The target was an ABM domain-containing protein from Verrucomicrobiota, possibly one domain of a longer chain. Its site comprised helical residues from Leu64 to Leu78 and from Glu96 to Leu105, followed by a loop at Lys106 and Pro107 and a strand at Glu108 and Trp109. All structures and binding outcomes described here were computed from models of the complex, and none was measured.

Target sequence: MSQPAVSIHPYFKVHPGKLEAARALLPKFVEKTTSEPGCVFYEFTIHGDVVFCREAYTNAEGALAHLQNVGDILAEMLKLSDLIRLELHGPEQELEKLQGPLADLKPEWFVYETGLRK

Starting antibody Fv: VH: QVQLQQPGADLVRPGVSVKLSCKASGYTFTDYSMNWVKQRPGQGLEWIGMIIVFIDKERLSQKFKDKATLTVDKSSSTAYMQLSSPTSEDSAVYYCARNAGNGSSFGYWGQGTLVTVSA VL: DIVLTQSPASLTVSLGQRATISCRASKSVRDDFRDRLEWYQQKPGQPPKLLIYRASKLASGIPARFSGSGSRTDFTLTINPVEADDVATYYCQQRLEYPTTFGGGTKLEIK

In silico complex, binder last:
Amino acid sequence: MSQPAVSIHPYFKVHPGKLEAARALLPKFVEKTTSEPGCVFYEFTIHGDVVFCREAYTNAEGALAHLQNVGDILAEMLKLSDLIRLELHGPEQELEKLQGPLADLKPEWFVYETGLRK
Amino acid sequence: QVQLQQPGADLVRPGVSVKLSCKASGYTFTDYSMNWVKQRPGQGLEWIGMIIVFIDKERLSQKFKDKATLTVDKSSSTAYMQLSSPTSEDSAVYYCARNAGNGSSFGYWGQGTLVTVSA
Amino acid sequence: DIVLTQSPASLTVSLGQRATISCRASKSVRDDFRDRLEWYQQKPGQPPKLLIYRASKLASGIPARFSGSGSRTDFTLTINPVEADDVATYYCQQRLEYPTTFGGGTKLEIK
């Protein structure tokens, strides 16, 4: 991979009493994502009633393919939670491709500045 | 080439729900939200709502909350808007519209379906 | 809801002259550093066509004689010079908040 990844950082605030149901969806997300050649890493973490995902894709197309691939599971997650914050990080030209598709999710855009990858 | 295909007209009896279609082609259907816009004859444009296709999640303006329902069929790349209990106030052209690739503006529009609710 | 007030409701200009259309928002439509205001052209029997996005950016394929200006609450669409093909109704739209709303429209005529 010759350029910085496109990463997605969703914050799901789980509805009262729904955390166990939301946790049960997480392995399904991971299983579905296993087949995606554009996925670089895909990891859920939890803080209290907030479920967060550390996820990265080789480019904007990989990010969109992921959202299509897990869309049904994501729809179920959104019945159990609110998406209270969404961050998109990556090279400007890749994020520009996502401006239209992701506009209605109201993400915060973080344009790549500098970094290191091994 | 992006195209949003809508039937040209639909004649509807009062009180009989109608389901309007918008068939998308030329792009990955799940990548973009689909918006619906109403225009009564000789009048301006009014946003009904949108649906985020990949998660099948609608957002309606409050005015249309009990009037419209937005759905999609991902397998046929078709968006639908159902009008419940139509009245003469629902006679209008109904457009579907997709966000432009570089932002949230409505860059692509269907040709519109003229709905006429007969008395 | 954000109300957009367009003025004038209609205007008539001669070919080759400048047309100026105003859109005033009931509250700022700016997030951070971007004005979420769009301009559309609509000819009879046709769907709207995107002209300007983010207040001042030309949409793909739109001639440079169309321009947008303004910020926050006061916006202007300028057509200079006006050509016969510009006979249409023009709408502004805000995309800052849901529900997204449109102005009432401005009809442009040539004479």
């Amino acid at each position: 991979m010759s350029q910085p990844a496109v990463s997605i950082h969703p914050y799901f605030k789980v509805h009262p009493g729904k955390l166990e149901a939301a946790r049960a969806l997480l392995p399904k997300f991971v299983e579905k994502t296993t087949s995606e050649p554009g996925c670089v890493f895909y990891e859920f973490t939890i803080h209290g009633d907030v479920v967060f995902c550390r996820e990265a894709y080789t480019n904007a197309e990989g990010a969109l393919a992921h959202l299509q691939n897990v869309g049904d599971i994501l729809a179920e997650m959104l019945k159990l939670s609110d998406l209270i914050r969404l961050e998109l990080h990556g090279p400007e030209q890749e994020l520009e491709k996502l401006q239209g598709p992701l506009a209605d999710l109201k993400p915060e855009w973080f344009v790549y500045e500098t970094g290191l990858r091994k | 080439q992006v195209q949003l295909q809508q039937p040209g007209a639909d004649l509807v009896r009062p009180g009989v729900s109608v389901k309007l279609s918008c068939k998308a082609s030329g792009y990955t259907f799940t990548d973009y939200s689909m918006n619906w816009v109403k225009q009564r004859p000789g009048q301006g444009l009014e946003w009904i709502g949108m649906i985020i296709v990949f998660i099948d999640k609608e957002r309606l303006s409050q005015k249309f909350k009990d009037k419209a329902t937005l759905t999609v069929d991902k397998s046929s790349s078709t968006a639908y808007m159902q009008l419940s209990s139509p009245t003469s106030e629902d006679s209008a052209v109904y457009y579907c519209a997709r966000n432009a690739g570089n932002g949230s503006s409505f860059g692509y529009w269907g040709q519109g379906t003229l709905v006429t609710v007969s008395a | 809801d954000i109300v957009l007030t367009q003025s004038p409701a209609s205007l008539t200009v001669s070919l080759g002259q400048r047309a100026t259309i105003s859109c005033r928002a009931s509250k700022s439509v700016r997030d951070d550093f971007r004005d979420r205001l769009e301009w559309y052209q609509q000819k009879p029997g046709q769907p709207p066509k995107l002209l300007i996005y983010r207040a001042s950016k030309l949409a793909s394929g739109i001639p440079a004689r169309f321009s947008g200006s303004g910020s926050r609450t006061d916006f202007t669409l300028t057509i200079n010079p006006v050509e016969a093909d510009d006979v249409a109704t023009y709408y502004c739209q805000q995309r800052l908040e849901y529900p997204t709303t449109f102005g009432g429209g401005t009809k442009l005529e040539i004479k």

Numbering is sequential along each chain. Antibody residues are marked heavy or light, and unmarked residues belong to the target. Each variant was made from and compared with the baseline, the best design up to that point.

The first variant combined heavy Tyr32→Val with light Tyr98→Asp. Heavy Tyr32 had rested on Gly100 and Pro101, while light Tyr98 hydrogen-bonded to Asp104 and packed against Lys106. Predicted affinity fell sharply. Light Asp98 formed a salt bridge with Lys106, but heavy Val32 made no steady contact and heavy Gly101 lost its backbone hydrogen bond to Gly100. The new charge pair apparently could not make up for the two missing rings.

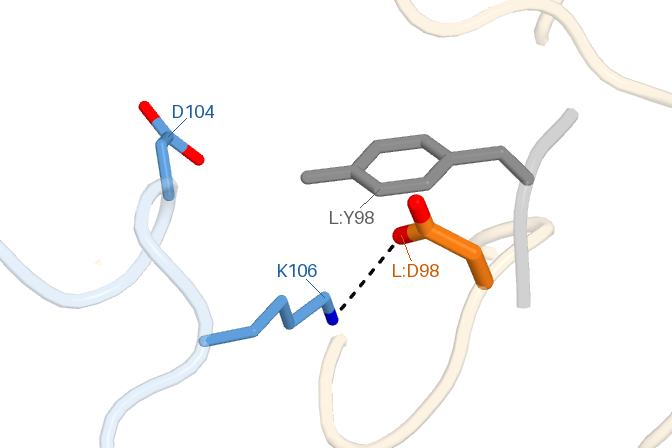
Light Tyr98→Asp beside Asp104 and Lys106, with the old side chain gray, the new one orange and target residues blue. Only one of the repeated predictions is pictured each time, with dashes for its possible hydrogen bonds; the discussion ignores those that don't recur across predictions.

Heavy Ser33→Val was tested with light Leu96→Asp and light Tyr98→His. The serine and tyrosine had both hydrogen-bonded to Asp104, and the leucine grazed Lys106. The substitutions were predicted to destabilize the complex greatly, and no reliable pose emerged. Removing hydroxyl groups from around the Asp104 carboxylate was a plausible cause.

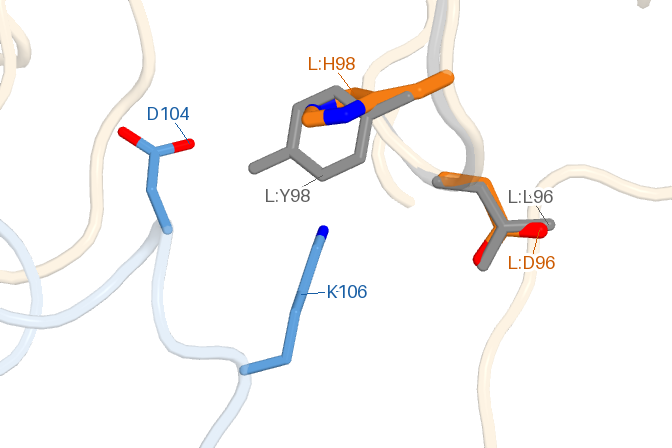
Light Tyr98→His and light Leu96→Asp near Asp104 and Lys106, overlaid on the earlier pose.

Heavy Phe54→Trp, heavy Asn102→His and light Arg34→Tyr came next. The phenylalanine had nestled against Leu67, Leu74 and Leu105, whereas the other two only brushed Gln99. A steep drop in predicted affinity followed, and the binding geometry was uncertain. Tryptophan may have been too bulky for the leucine patch, although its effect was not isolated.

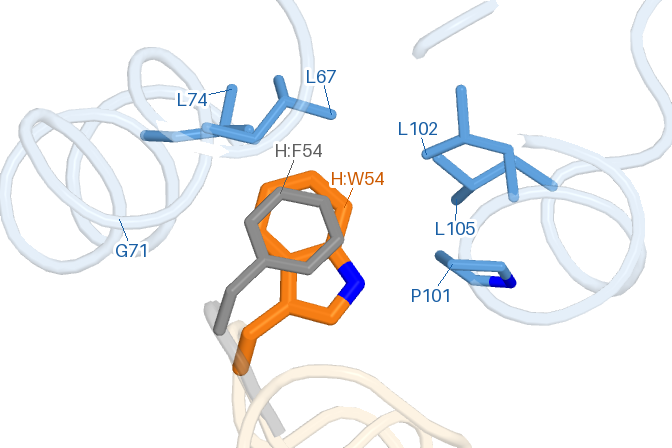
Heavy Phe54→Trp among Leu67, Leu74 and Leu105.

Heavy Asp31→Ile replaced a residue packed on Leu64, and the accompanying heavy Gly103→Lys replaced one that skimmed Gln99 and Gly100. Predicted affinity was essentially unchanged, so the baseline stood. The isoleucine lay loosely against Leu64, Gln68 and Pro101, and the lysine kept the glycine's faint contacts, suggesting tolerant positions at the rim.

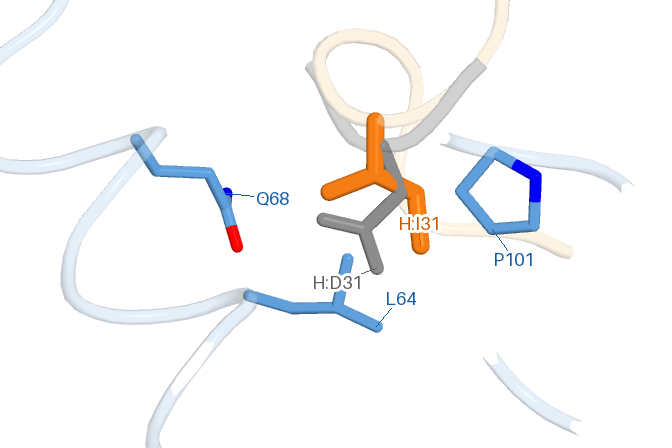
Heavy Asp31→Ile near Leu64, Gln68 and Pro101.

Another variant joined heavy Asp31→Ser, heavy Phe54→Ser and light Tyr98→Phe. The original residues had met Leu64, the leucine patch, and Asp104 with Lys106, respectively. The complex was predicted to be much less stable and could not be modelled with confidence. Serine probably left the leucines uncovered, and phenylalanine lacked the hydroxyl that had reached Asp104.

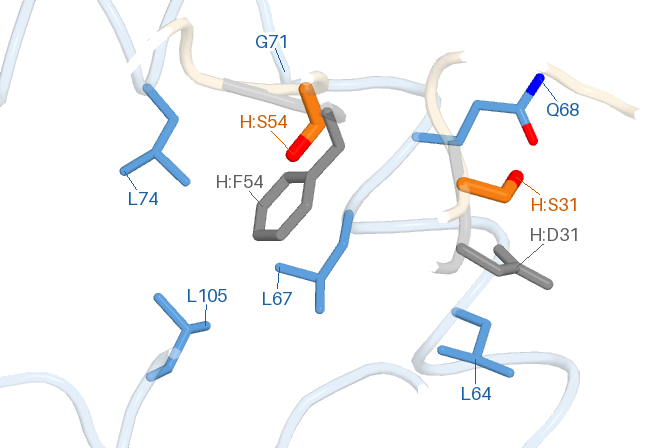
Heavy Phe54→Ser and heavy Asp31→Ser with Leu64, Leu67, Leu74 and Leu105.

Heavy Tyr32→Phe, heavy Ile55→Lys and heavy Gly101→Arg were introduced together. The tyrosine had covered Gly100 and Pro101, the isoleucine lay on Leu74 and Ala75, and the glycine bonded backbone to backbone with Gly100. Predicted affinity fell far below the baseline, with no dependable pose. A charged lysine against a nonpolar helix face was one possible liability.

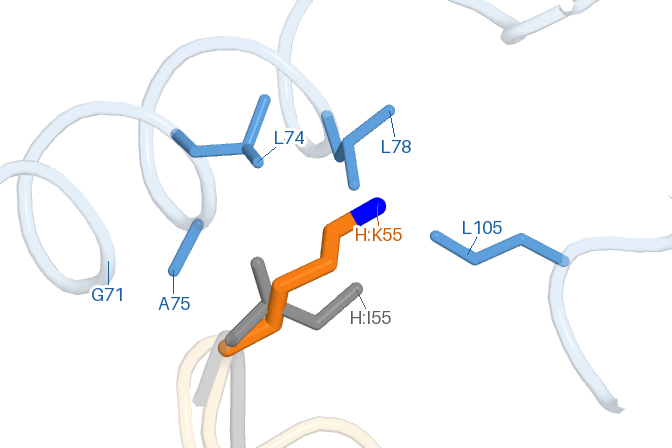
Heavy Ile55→Lys near Leu74, Ala75 and Leu78, superimposed on the earlier pose.

In heavy CDR3, Asn99→Thr was paired with Asn102→Glu. The former asparagine had hydrogen-bonded to Asp104, and the latter lightly touched Gln99. The pair was predicted to destabilize the complex. Heavy Thr99 merely grazed Gly100, and heavy Glu102 found no lasting partner. Threonine was probably too short to reach Asp104.

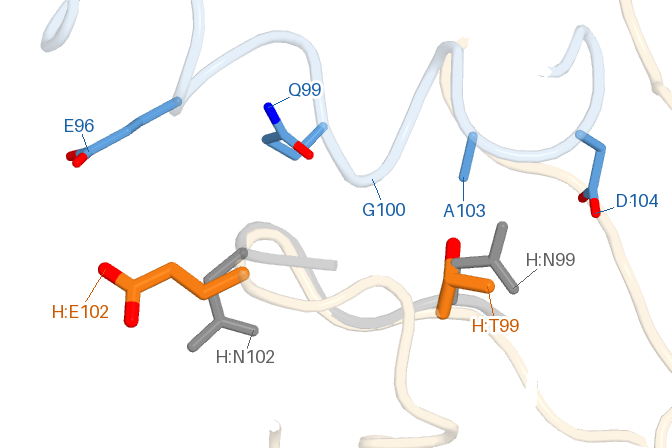
Heavy Asn99→Thr and heavy Asn102→Glu near Gln99, Gly100 and Asp104.

Heavy Ser33→Tyr and heavy Ile55→Tyr altered a hydrogen-bond donor to Asp104 and a residue packed on Leu74 and Ala75. The predicted loss of affinity was large, and the antibody's placement remained unresolved. Either ring may have crowded a space suited to a smaller side chain.

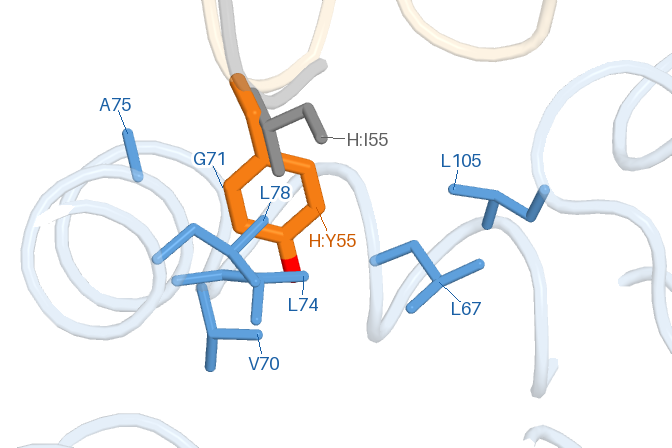
Heavy Ile55→Tyr beside Gly71, Leu74 and Ala75, laid onto the earlier pose.

Heavy Ile52→Val shortened a side chain packed on Asp104, while light Tyr98→Phe removed a hydroxyl bonded to that same residue. Predicted affinity dropped substantially. Light Phe98 still packed on Asp104 and Lys106 but made no hydrogen bond, heavy Val52 kept only glancing contacts, and heavy Tyr32 slipped off Pro101. The surroundings of Asp104 thus seemed sensitive even to conservative changes.

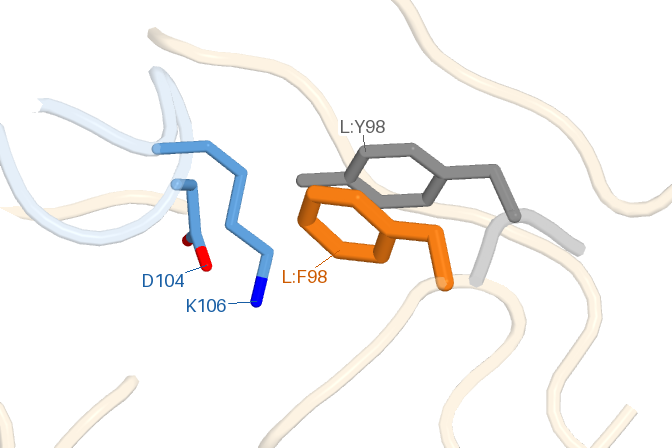
Light Tyr98→Phe beside Asp104 and Lys106.

Heavy Asp31→Asn was combined with light Leu96→Ala, at positions that had packed on Leu64 and grazed Lys106, respectively. These substitutions were predicted to stabilize the complex, and the variant became the baseline. The backbone of light Ala96 hydrogen-bonded to Lys106, while heavy Asn31 lightly touched Leu64 and Pro101. The smaller alanine may have let its loop approach more closely, though the two contributions could not be separated.

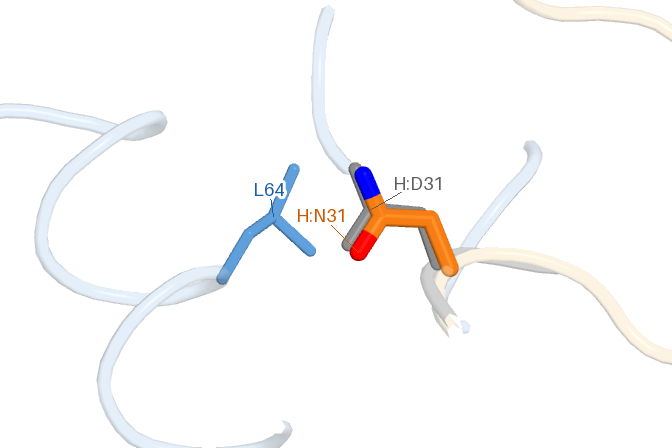
Heavy Asp31→Asn next to Leu64.

Heavy Gly101→Thr and light Asp31→Tyr followed. The glycine had made the backbone bond to Gly100, and the aspartate formed a salt bridge with Lys106 in this baseline. Predicted affinity rose, and both substitutions were carried forward. Heavy Thr101 preserved the backbone bond, while light Tyr31 packed on Lys106 and hydrogen-bonded to its backbone. A ring against the lysine's hydrocarbon stem may have been worth more than an exposed charge pair.

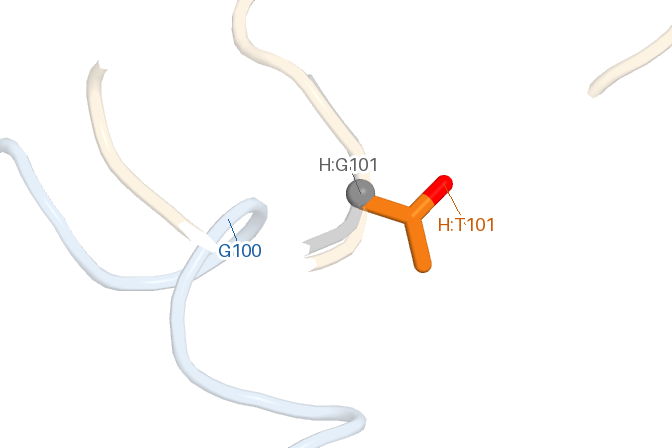
Heavy Gly101→Thr beside Gly100.

The next variant carried heavy Tyr32→Phe, heavy Ile55→Met and heavy Asn99→Asp. The tyrosine had lain on Gly100 and Pro101, the isoleucine on Leu74 and Ala75, and the asparagine bonded to Asp104 and the Gly100 backbone. Strong destabilization was predicted. Heavy Phe32 retained only Pro101, heavy Met55 shifted to Leu78, and heavy Thr101 lost its backbone bond. Heavy Asp99 sat close to Asp104, probably replacing hydrogen bonding with repulsion.

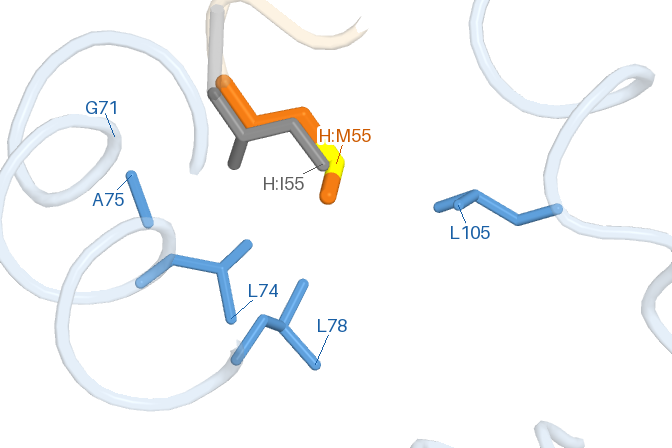
Heavy Ile55→Met with Leu74, Ala75 and Leu78.

Heavy Ser33→Asp was tried with light Arg34→Phe. The serine had bonded to Asp104, whereas the arginine had no steady contact in this baseline. Predicted affinity fell markedly. Light Phe34 was likewise unengaged, but heavy Asp33 pressed against Asp104 and heavy Ile52 lost its packing there. Repulsion between the carboxylates was the likeliest explanation.

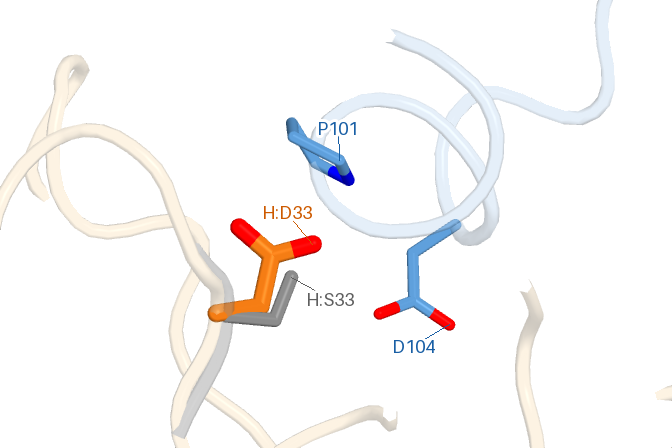
Heavy Ser33→Asp near Pro101 and Asp104.

Heavy Gly103→Ser was joined by light Asp32→Gln and light Arg36→Glu. The glycine had skimmed Gln99 and Gly100, the aspartate brushed Pro107 and Trp109, and the arginine had no persistent contact. The set was predicted to stabilize the complex and became the new baseline. Light Gln32 hydrogen-bonded to the Pro107 backbone and packed on Glu108, while heavy Ser103 and light Glu36 remained peripheral. Elsewhere, heavy Thr30 bonded to Gln68, and light Arg34 and light Arg54 to Gln99, although light Tyr31 and light Ala96 lost their hydrogen bonds to Lys106. A neutral, longer side chain may have suited the neighbourhood of Glu108, but the gain could not be assigned to one substitution.

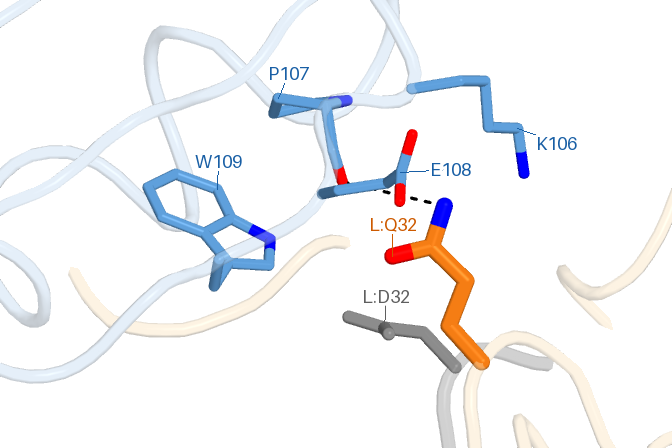
Light Asp32→Gln alongside Lys106, Pro107, Glu108 and Trp109.

Heavy Asn99→Gly was paired with light Arg34→Gln. The asparagine had bonded to Gly100 and Asp104, and the arginine now bonded to Gln99. Predicted affinity declined steeply. Heavy Gly99 scarcely reached Asp104, light Gln34 had no stable partner, and the pose shifted, breaking contacts with Leu64 and Gln68. The lost hydrogen bonds had probably helped hold the antibody in register.

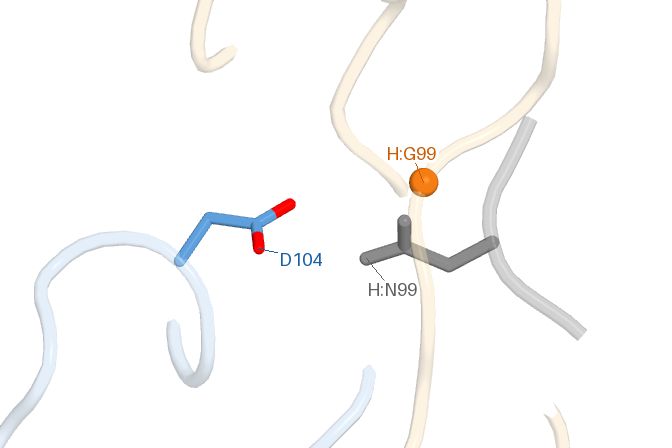
Heavy Asn99→Gly near Asp104, with the old binder laid onto the new pose.

The best design overall therefore carried heavy Asp31→Asn, Gly101→Thr and Gly103→Ser, together with light Asp31→Tyr, Asp32→Gln, Arg36→Glu and Leu96→Ala. Its predicted affinity was far above that of the starting antibody, and its interface was modelled with confidence.

Final sequence: VH: QVQLQQPGADLVRPGVSVKLSCKASGYTFTNYSMNWVKQRPGQGLEWIGMIIVFIDKERLSQKFKDKATLTVDKSSSTAYMQLSSPTSEDSAVYYCARNATNSSSFGYWGQGTLVTVSA VL: DIVLTQSPASLTVSLGQRATISCRASKSVRYQFRDELEWYQQKPGQPPKLLIYRASKLASGIPARFSGSGSRTDFTLTINPVEADDVATYYCQQRAEYPTTFGGGTKLEIK

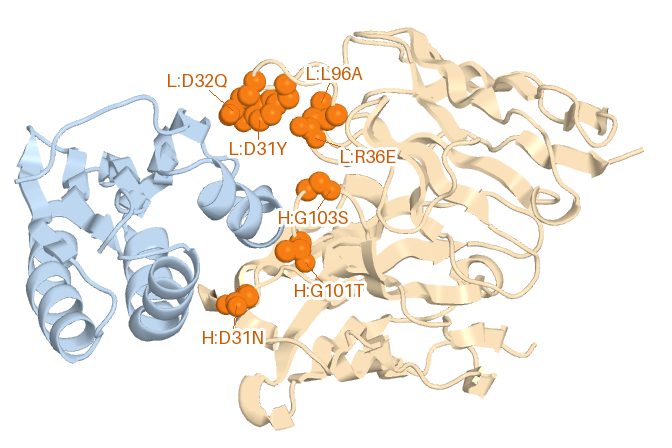
The final complex, with the target pale blue, the binder pale orange and side chains that differ from the start as orange spheres.

Taken together, the predictions favored a binder organized around Asp104, with hydrogen bonds from heavy Ser33, heavy Asn99 and light Tyr98, a salt bridge from light Arg95, and packing from heavy Met50 and heavy Ile52. They also favored nonpolar side chains of matched size, heavy Phe54 and heavy Ile55, on the surface formed by Leu67, Leu74, Ala75 and Leu105, and a tyrosine at heavy position 32 over Gly100 and Pro101. The backbone bond from heavy position 101 to Gly100 and the salt bridge from heavy Lys74 to Asp72 persisted in the best design. Predicted gains came at the rim, where that design offered an aromatic ring to Lys106, a neutral amide to Pro107 and Glu108, and arginines to Gln99. Although substitutions were always tested in combination, the predictions argued against placing acids beside Asp104, removing its hydrogen-bond donors, or changing the size or polarity of the residues on the leucine patch.